User: A tryptophan flanked by an arginine and a serine stands out in this site on the YhcG N-terminal domain-containing protein from Flavobacterium. How does a three-helix minibinder fare there?

Target: MAENINNTAFIEADLISELSRLAEQTKQQANSSSVLLFWEIGFKINETILDKKLSENARQIVTALSLELTDKFGSNFEEKNLRTMMRFADEFADKEIVARLSRQLRWSHFLAILPINNTEAKLFYANQIKDLLMSVNDLGEQIAAKTFKRTETGKY

Starting binder: MTKEEIERELQELEDEIARSSPNPFQAKLRFSLSVERRQNRLDAVYKDAKARGDAEATARAKAEIAALQEVWQEFLDEGERLAREAEAAQ

In silico complex, binder last:
Amino acid sequence: MAENINNTAFIEADLISELSRLAEQTKQQANSSSVLLFWEIGFKINETILDKKLSENARQIVTALSLELTDKFGSNFEEKNLRTMMRFADEFADKEIVARLSRQLRWSHFLAILPINNTEAKLFYANQIKDLLMSVNDLGEQIAAKTFKRTETGKY
Amino acid sequence: MTKEEIERELQELEDEIARSSPNPFQAKLRFSLSVERRQNRLDAVYKDAKARGDAEATARAKAEIAALQEVWQEFLDEGERLAREAEAAQ
């Protein structure tokens, strides 16, 4: 228990250092999509927790990290959003694919897709956005109209 | 709005955000999210015009959405070029 609290402090400091290094790289890049930036943050947190074998402490680490990142970088790092970044990186593990999708998809597109519990539906809507250049509104309408179920079962 | 007017407005916004942000990372994030908010607002304008049957407003909104997307792609292209140059210098 005490060792885990001390490891949490080291993990927080290590992650602050890594995110500061990412910020330095972003300084050299004139502009980046918010989607890709959030993905890299989520990926780095997940990778660190896994590499340090701290999965039992993940909840505490994320809460503490959120407080420090919000103080340093602003409210986009509220715990809910930080957990969403982590989930995003876990579910979309291939950085090359995410980099390509981020050219056409907004963070709000991914926010609409991530709550969908059906993996096939999630992939269907992600491909629809990419292939058809859908707006966030178009996506919301298709989800509400259950287009995936109609396409899957009866080709309406 | 024309593509050139949009490009000027985004450049002015980027410059203002850079001046008002405590670090470059937050500046780039705020800028990207501001562009996304504008895209979302234009999508709402398009949806409303289409639902009202206003063909002229629908066409204007669609054209501005396309122009904004094109300008944003150019900003992202420049960012990728600078990142590639930075990696090559390492």

Advisor: Every structure and outcome here is computed, with nothing measured. Each trial mutates the parent sequence, meaning the best binder so far.

User: What does Q73N do in helix 3?

Advisor: The ranking is essentially unchanged. Gln73 hydrogen-bonds to target Arg103, which the shorter asparagine hardly reaches, so those bonds seem dispensable.

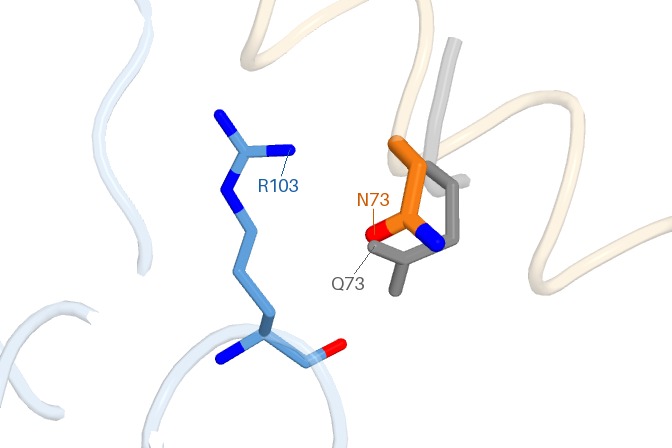
Q73N near target Arg103, with the old side chain gray, the new one orange and target residues blue. In every panel, a dashed line is a polar contact in that particular model; the text counts only contacts that most of the models share.

User: And K28L in helix 2?

Advisor: It ranks far worse. Lys28 lies against target Thr26, Lys27 and Ala30, hydrogen-bonding to the Ala30 backbone. Leucine cannot make that bond and may fit poorly, but no reliable complex emerges to show why.

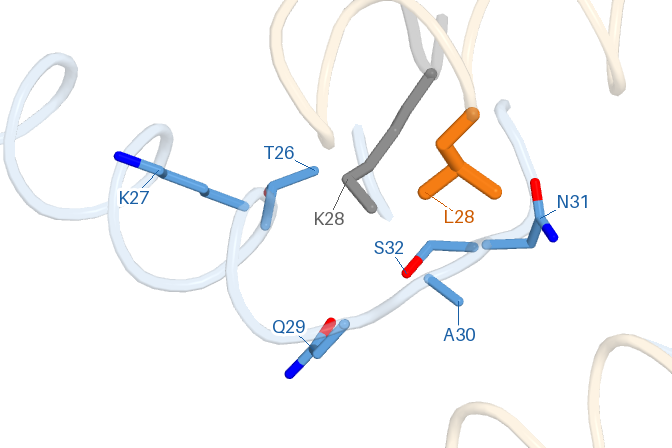
K28L overlaid on the parent pose near target Thr26, Lys27 and Ala30.

User: What about Q69L, F75D and L76F, all in helix 3?

Advisor: Predicted affinity decreases sharply, and the placement becomes uncertain. In the parent, Gln69 bonds to the target's Arg103 backbone, Phe75 grazes its Asn31, and Leu76 nestles against its Ser32, Ser33 and Arg103. Lost bonding, added charge or extra bulk could each be responsible.

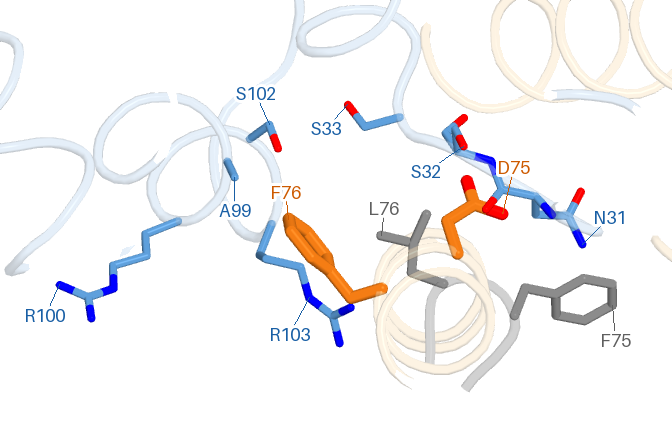
L76F and F75D overlaid on the parent pose near target Asn31, Ser33 and Arg103.

User: How does D43E in helix 2 compare?

Advisor: It ranks lower. Glutamate keeps the salt bridge to target Arg106 but loses aspartate's contact with target Ser135, and binder Lys28 loses its backbone bond. The shorter acid apparently fits better.

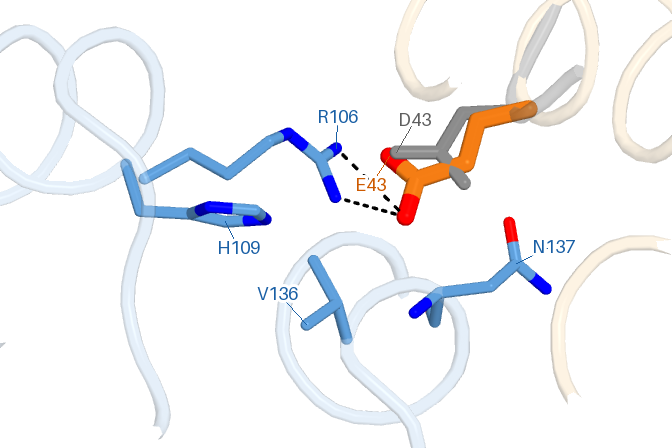
D43E near target Arg106, with the old binder overlaid on the new pose.

User: Suppose helix 2 takes F31W, E36A and K47H.

Advisor: This is expected to be a much weaker binder, with no dependable docking. Alanine cannot reproduce Glu36's hydrogen bonds to target Trp107 and Ser108. However, Phe31's contact with target Asn31 and Lys47's salt bridge to target Glu141 are also at stake, so the cause stays open.

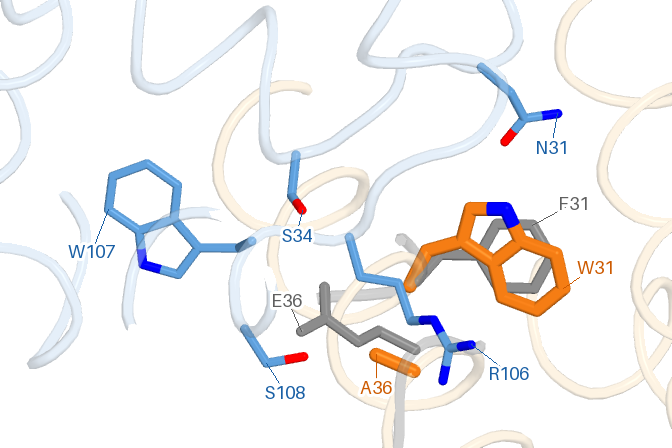
E36A and F31W overlaid on the parent pose near target Asn31, Trp107 and Ser108.

User: What happens with A83V, late in helix 3?

Advisor: Predicted affinity holds about level. The larger valine reaches target Gln29, where alanine has no consistent contact, while binder Lys28 loses its backbone bond. The parent sequence stays.

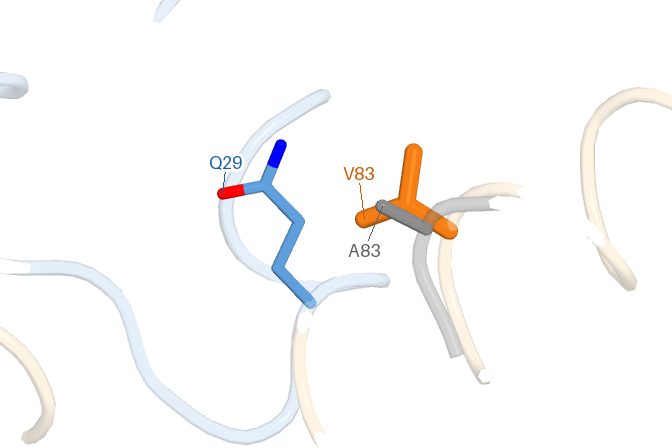
A83V beside target Gln29.

User: And L76K in helix 3?

Advisor: It ranks far lower. Leu76 fits against target Ser32, Ser33 and Arg103, whereas the lysine variant finds no convincing position. A positive charge in a snug space beside arginine is probably costly.

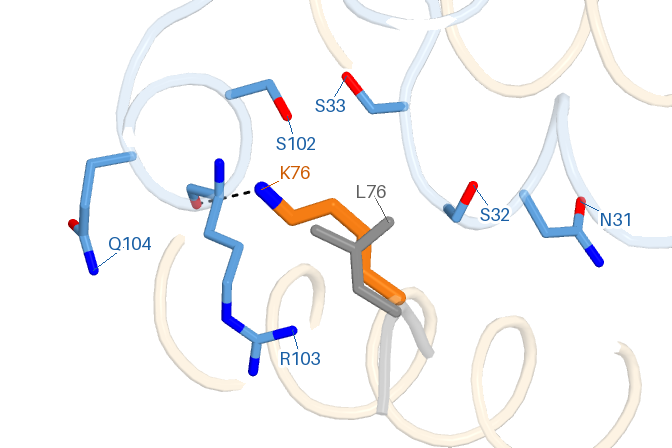
L76K near target Ser32, Ser33 and Arg103.

User: How about G79Y, a turn further along?

Advisor: Predicted affinity decreases steeply. Gly79 just brushes target Ala30 and Asn31. With tyrosine the complex is poorly defined, suggesting that this loop leaves no room for a ring.

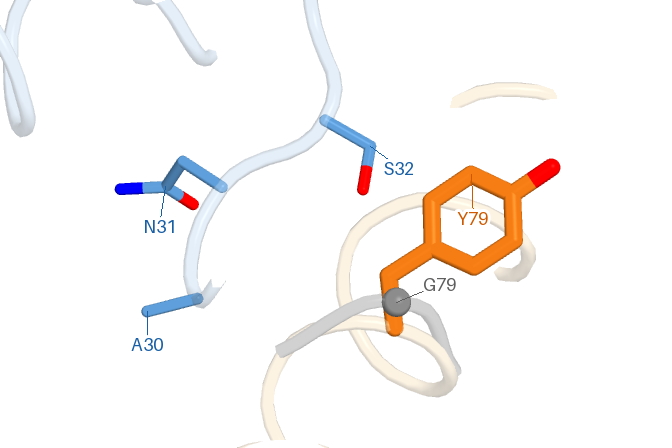
G79Y near target Ala30, Asn31 and Ser32.

User: What do N23V, Q26K and Q69F do together?

Advisor: They rank far worse, without a trustworthy pose. Binder Asn23, in a loop, and Gln26, in helix 2, both rest on target Phe73. Gln26 also bonds to its backbone, as Gln69 does to target Arg103. Replacing these amides may remove useful anchors, though their effects cannot be separated.

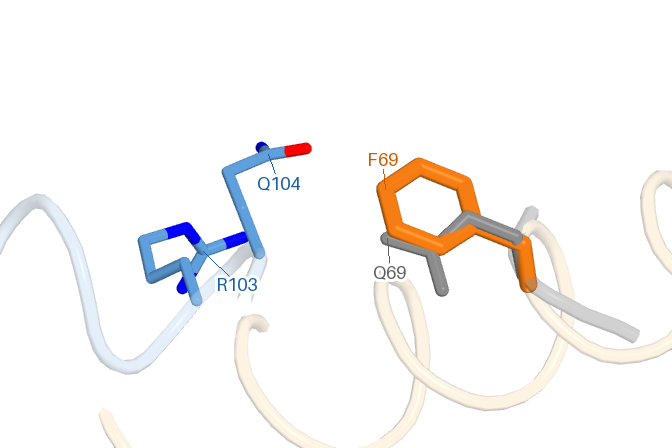
Q69F near target Arg103 and Gln104.

User: And F25Y in helix 2?

Advisor: A much weaker binder is expected. Phe25 sits among target Ala23, Leu37, Ile41, Phe73 and Phe77. Tyrosine yields no clear binding mode, plausibly because this greasy pocket offers its hydroxyl neither space nor a partner.

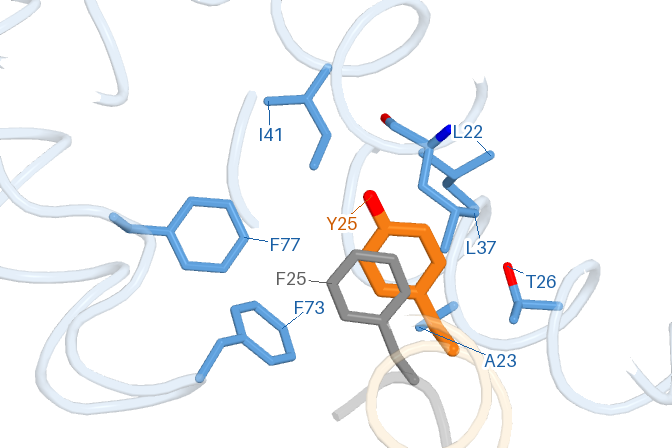
F25Y overlaid on the parent pose among target Leu37, Phe73 and Phe77.

User: What does K47D do in helix 2?

Advisor: Predicted affinity increases, making this the new parent sequence. Lysine's salt bridge to target Glu141 disappears, but aspartate hydrogen-bonds to target Ser135 and touches target Asn137. Binder Tyr46 also engages target Ser135 and Asp138. These gains seem to outweigh the like charge of Asp138 nearby and hydrogen bonds lost at binder Lys28 and Glu36.

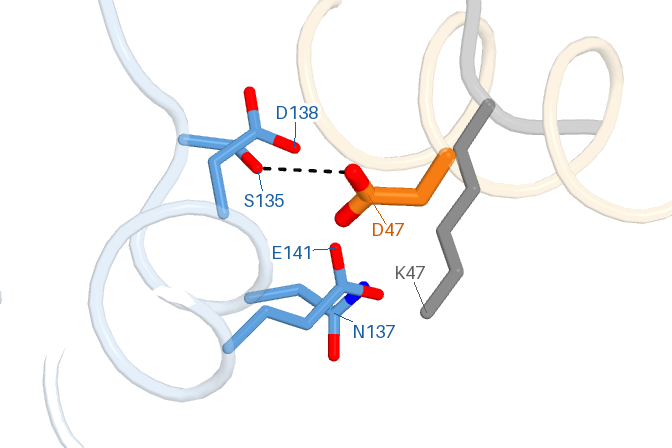
K47D near target Ser135, Asn137, Asp138 and Glu141.

User: What about P24A in helix 2, with Q69H and Q73Y?

Advisor: The variant ranks far lower. Ala24 keeps proline's contact with target Lys27. His69 and Tyr73 lean on target Leu133 and Gln104 respectively, giving up the glutamines' hydrogen bonds, including those to target Arg103. Ring contacts may be poor substitutes, but no mutation is isolated.

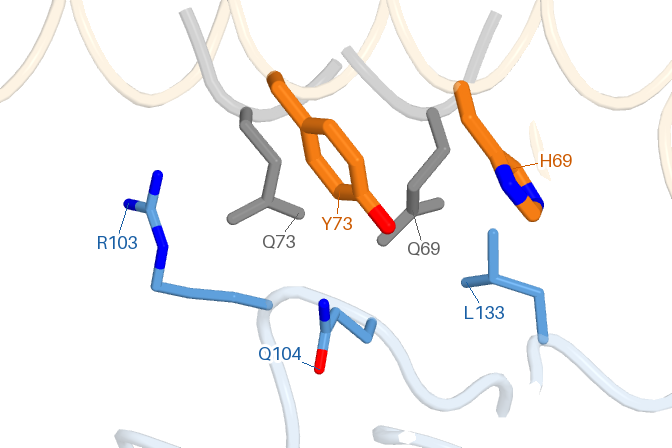
Q73Y and Q69H near target Arg103, Gln104 and Leu133.

User: And D47Q, Q69V and W72F?

Advisor: Predicted affinity decreases greatly, and docking becomes unreliable. The mutations replace Asp47, which bonds to target Ser135, and Gln69, which bonds to target Arg103 and Gln104. Trp72, in helix 3, only skims the target, so the polar changes are likelier suspects.

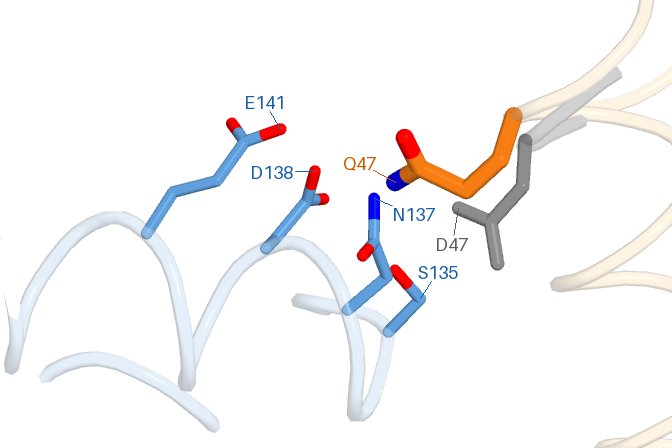
D47Q overlaid on the parent pose near target Ser135 and Asp138.

User: How does E14Q fare in helix 1?

Advisor: It ranks about the same and is not kept. Both side chains hydrogen-bond to target Asn31, so the charge appears unnecessary.

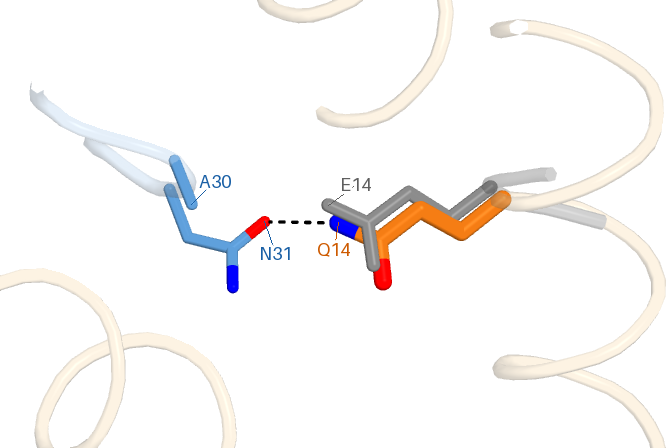
E14Q near target Ala30 and Asn31.

User: What about K28I, A66K and Q73N?

Advisor: This is expected to be a stronger binder, and it becomes the parent sequence. Ile28 trades lysine's backbone bonds for close contact with target Thr26, Ala30, Asn31 and Ser32. In helix 3, Lys66 rests against target Leu133, which alanine scarcely reaches, and Asn73 retains a bond to the target's Arg103 backbone. Given leucine's earlier result at 28, branching may matter, but the parent differs and the credit cannot be divided.

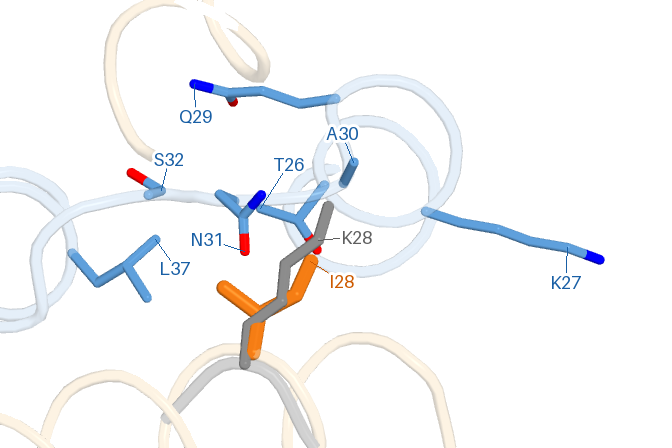
K28I near target Thr26, Ala30, Asn31 and Ser32.

User: And I17V, N40D and W72F?

Advisor: Predicted affinity barely moves, so the parent sequence stands. In helix 2, Asp40 turns asparagine's hydrogen bond with target Arg106 into a salt bridge and bonds to target Ser108. Binder Glu36 meanwhile loses contact with target Trp107, perhaps offsetting this. Val17, in helix 1, and Phe72 make no lasting target contact.

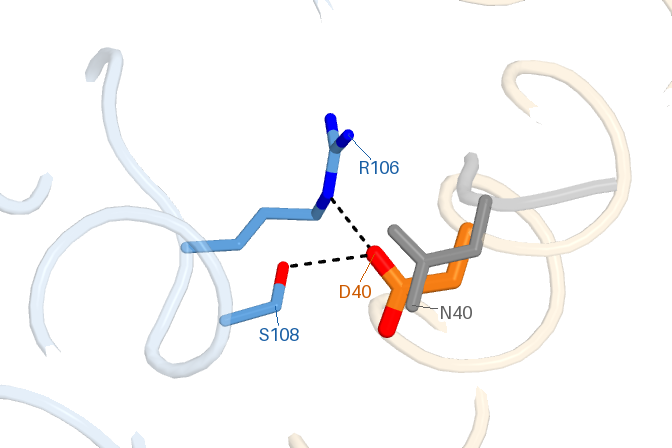
N40D near target Arg106 and Ser108.

User: What if helix 2 takes E36D, Q39K and N40D?

Advisor: It ranks level with the parent sequence and is set aside. Asp40 again pairs with target Arg106, and Lys39 lies against that arginine as glutamine does. The shorter Asp36 bonds to target Ser34 instead of Trp107 and Ser108, apparently an even exchange overall.

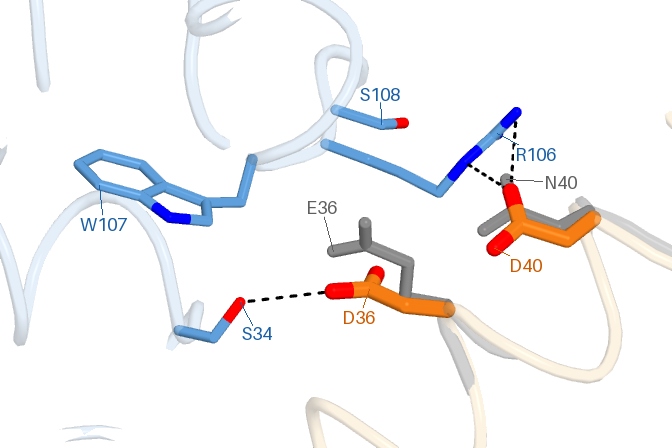
E36D and N40D near target Ser34, Arg106, Trp107 and Ser108.

User: And I28D, D43N and D77R?

Advisor: They rank far worse, with no credible complex. Position 28 swaps a close-fitting hydrocarbon for a charge. Asn43 cannot keep the salt bridge to target Arg106, and Arg77, in helix 3, replaces attraction to target Arg103 with likely repulsion. Any of these could contribute.

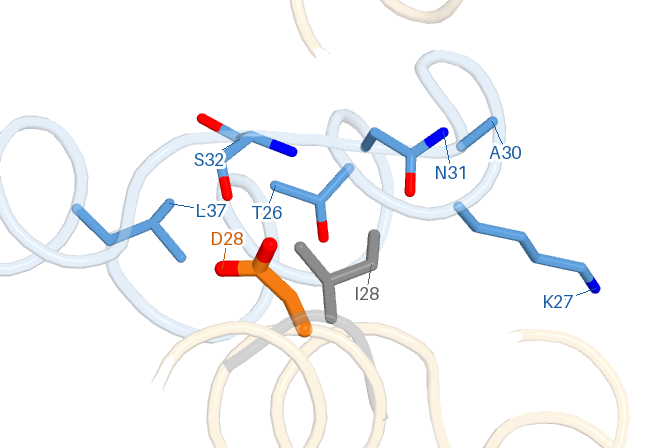
I28D overlaid on the parent pose near target Thr26, Ala30 and Asn31.

User: Which design comes out best, and what does this target want?

Advisor: The design carrying K28I, K47D, A66K and Q73N ranks far better than the start, with a confidently predicted interface.

Final binder: MTKEEIERELQELEDEIARSSPNPFQAILRFSLSVERRQNRLDAVYDDAKARGDAEATARAKAEIKALQEVWNEFLDEGERLAREAEAAQ

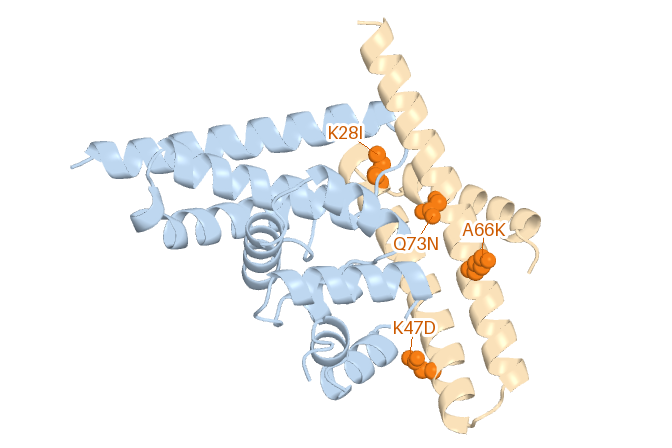
The final complex, with the target pale blue, the binder pale orange and side chains changed from the start as orange spheres.

The predictions favor nonpolar side chains at binder Phe25, in the target's hydrophobic pocket, and Leu76, beside its Ser32 and Ser33, with glycine leaving room at 79. They also favor short acids: Asp43 for target Arg106 and Asp47 for target Ser135.

Ile28 and Lys66 are supported only in combination. Gln69, which bonds to the target's Arg103 backbone, looks worth keeping, although it never changes alone. Binder Glu36 meets target Trp107, while binder Asp77 and Glu80 pair with target Arg103. Positions 14, 40, 73 and 83 tolerate conservative mutations.

The predictions argue against a hydroxyl on the ring at 25, leucine at 28, a longer acid at 43, positive charge at 76 and bulk at 79.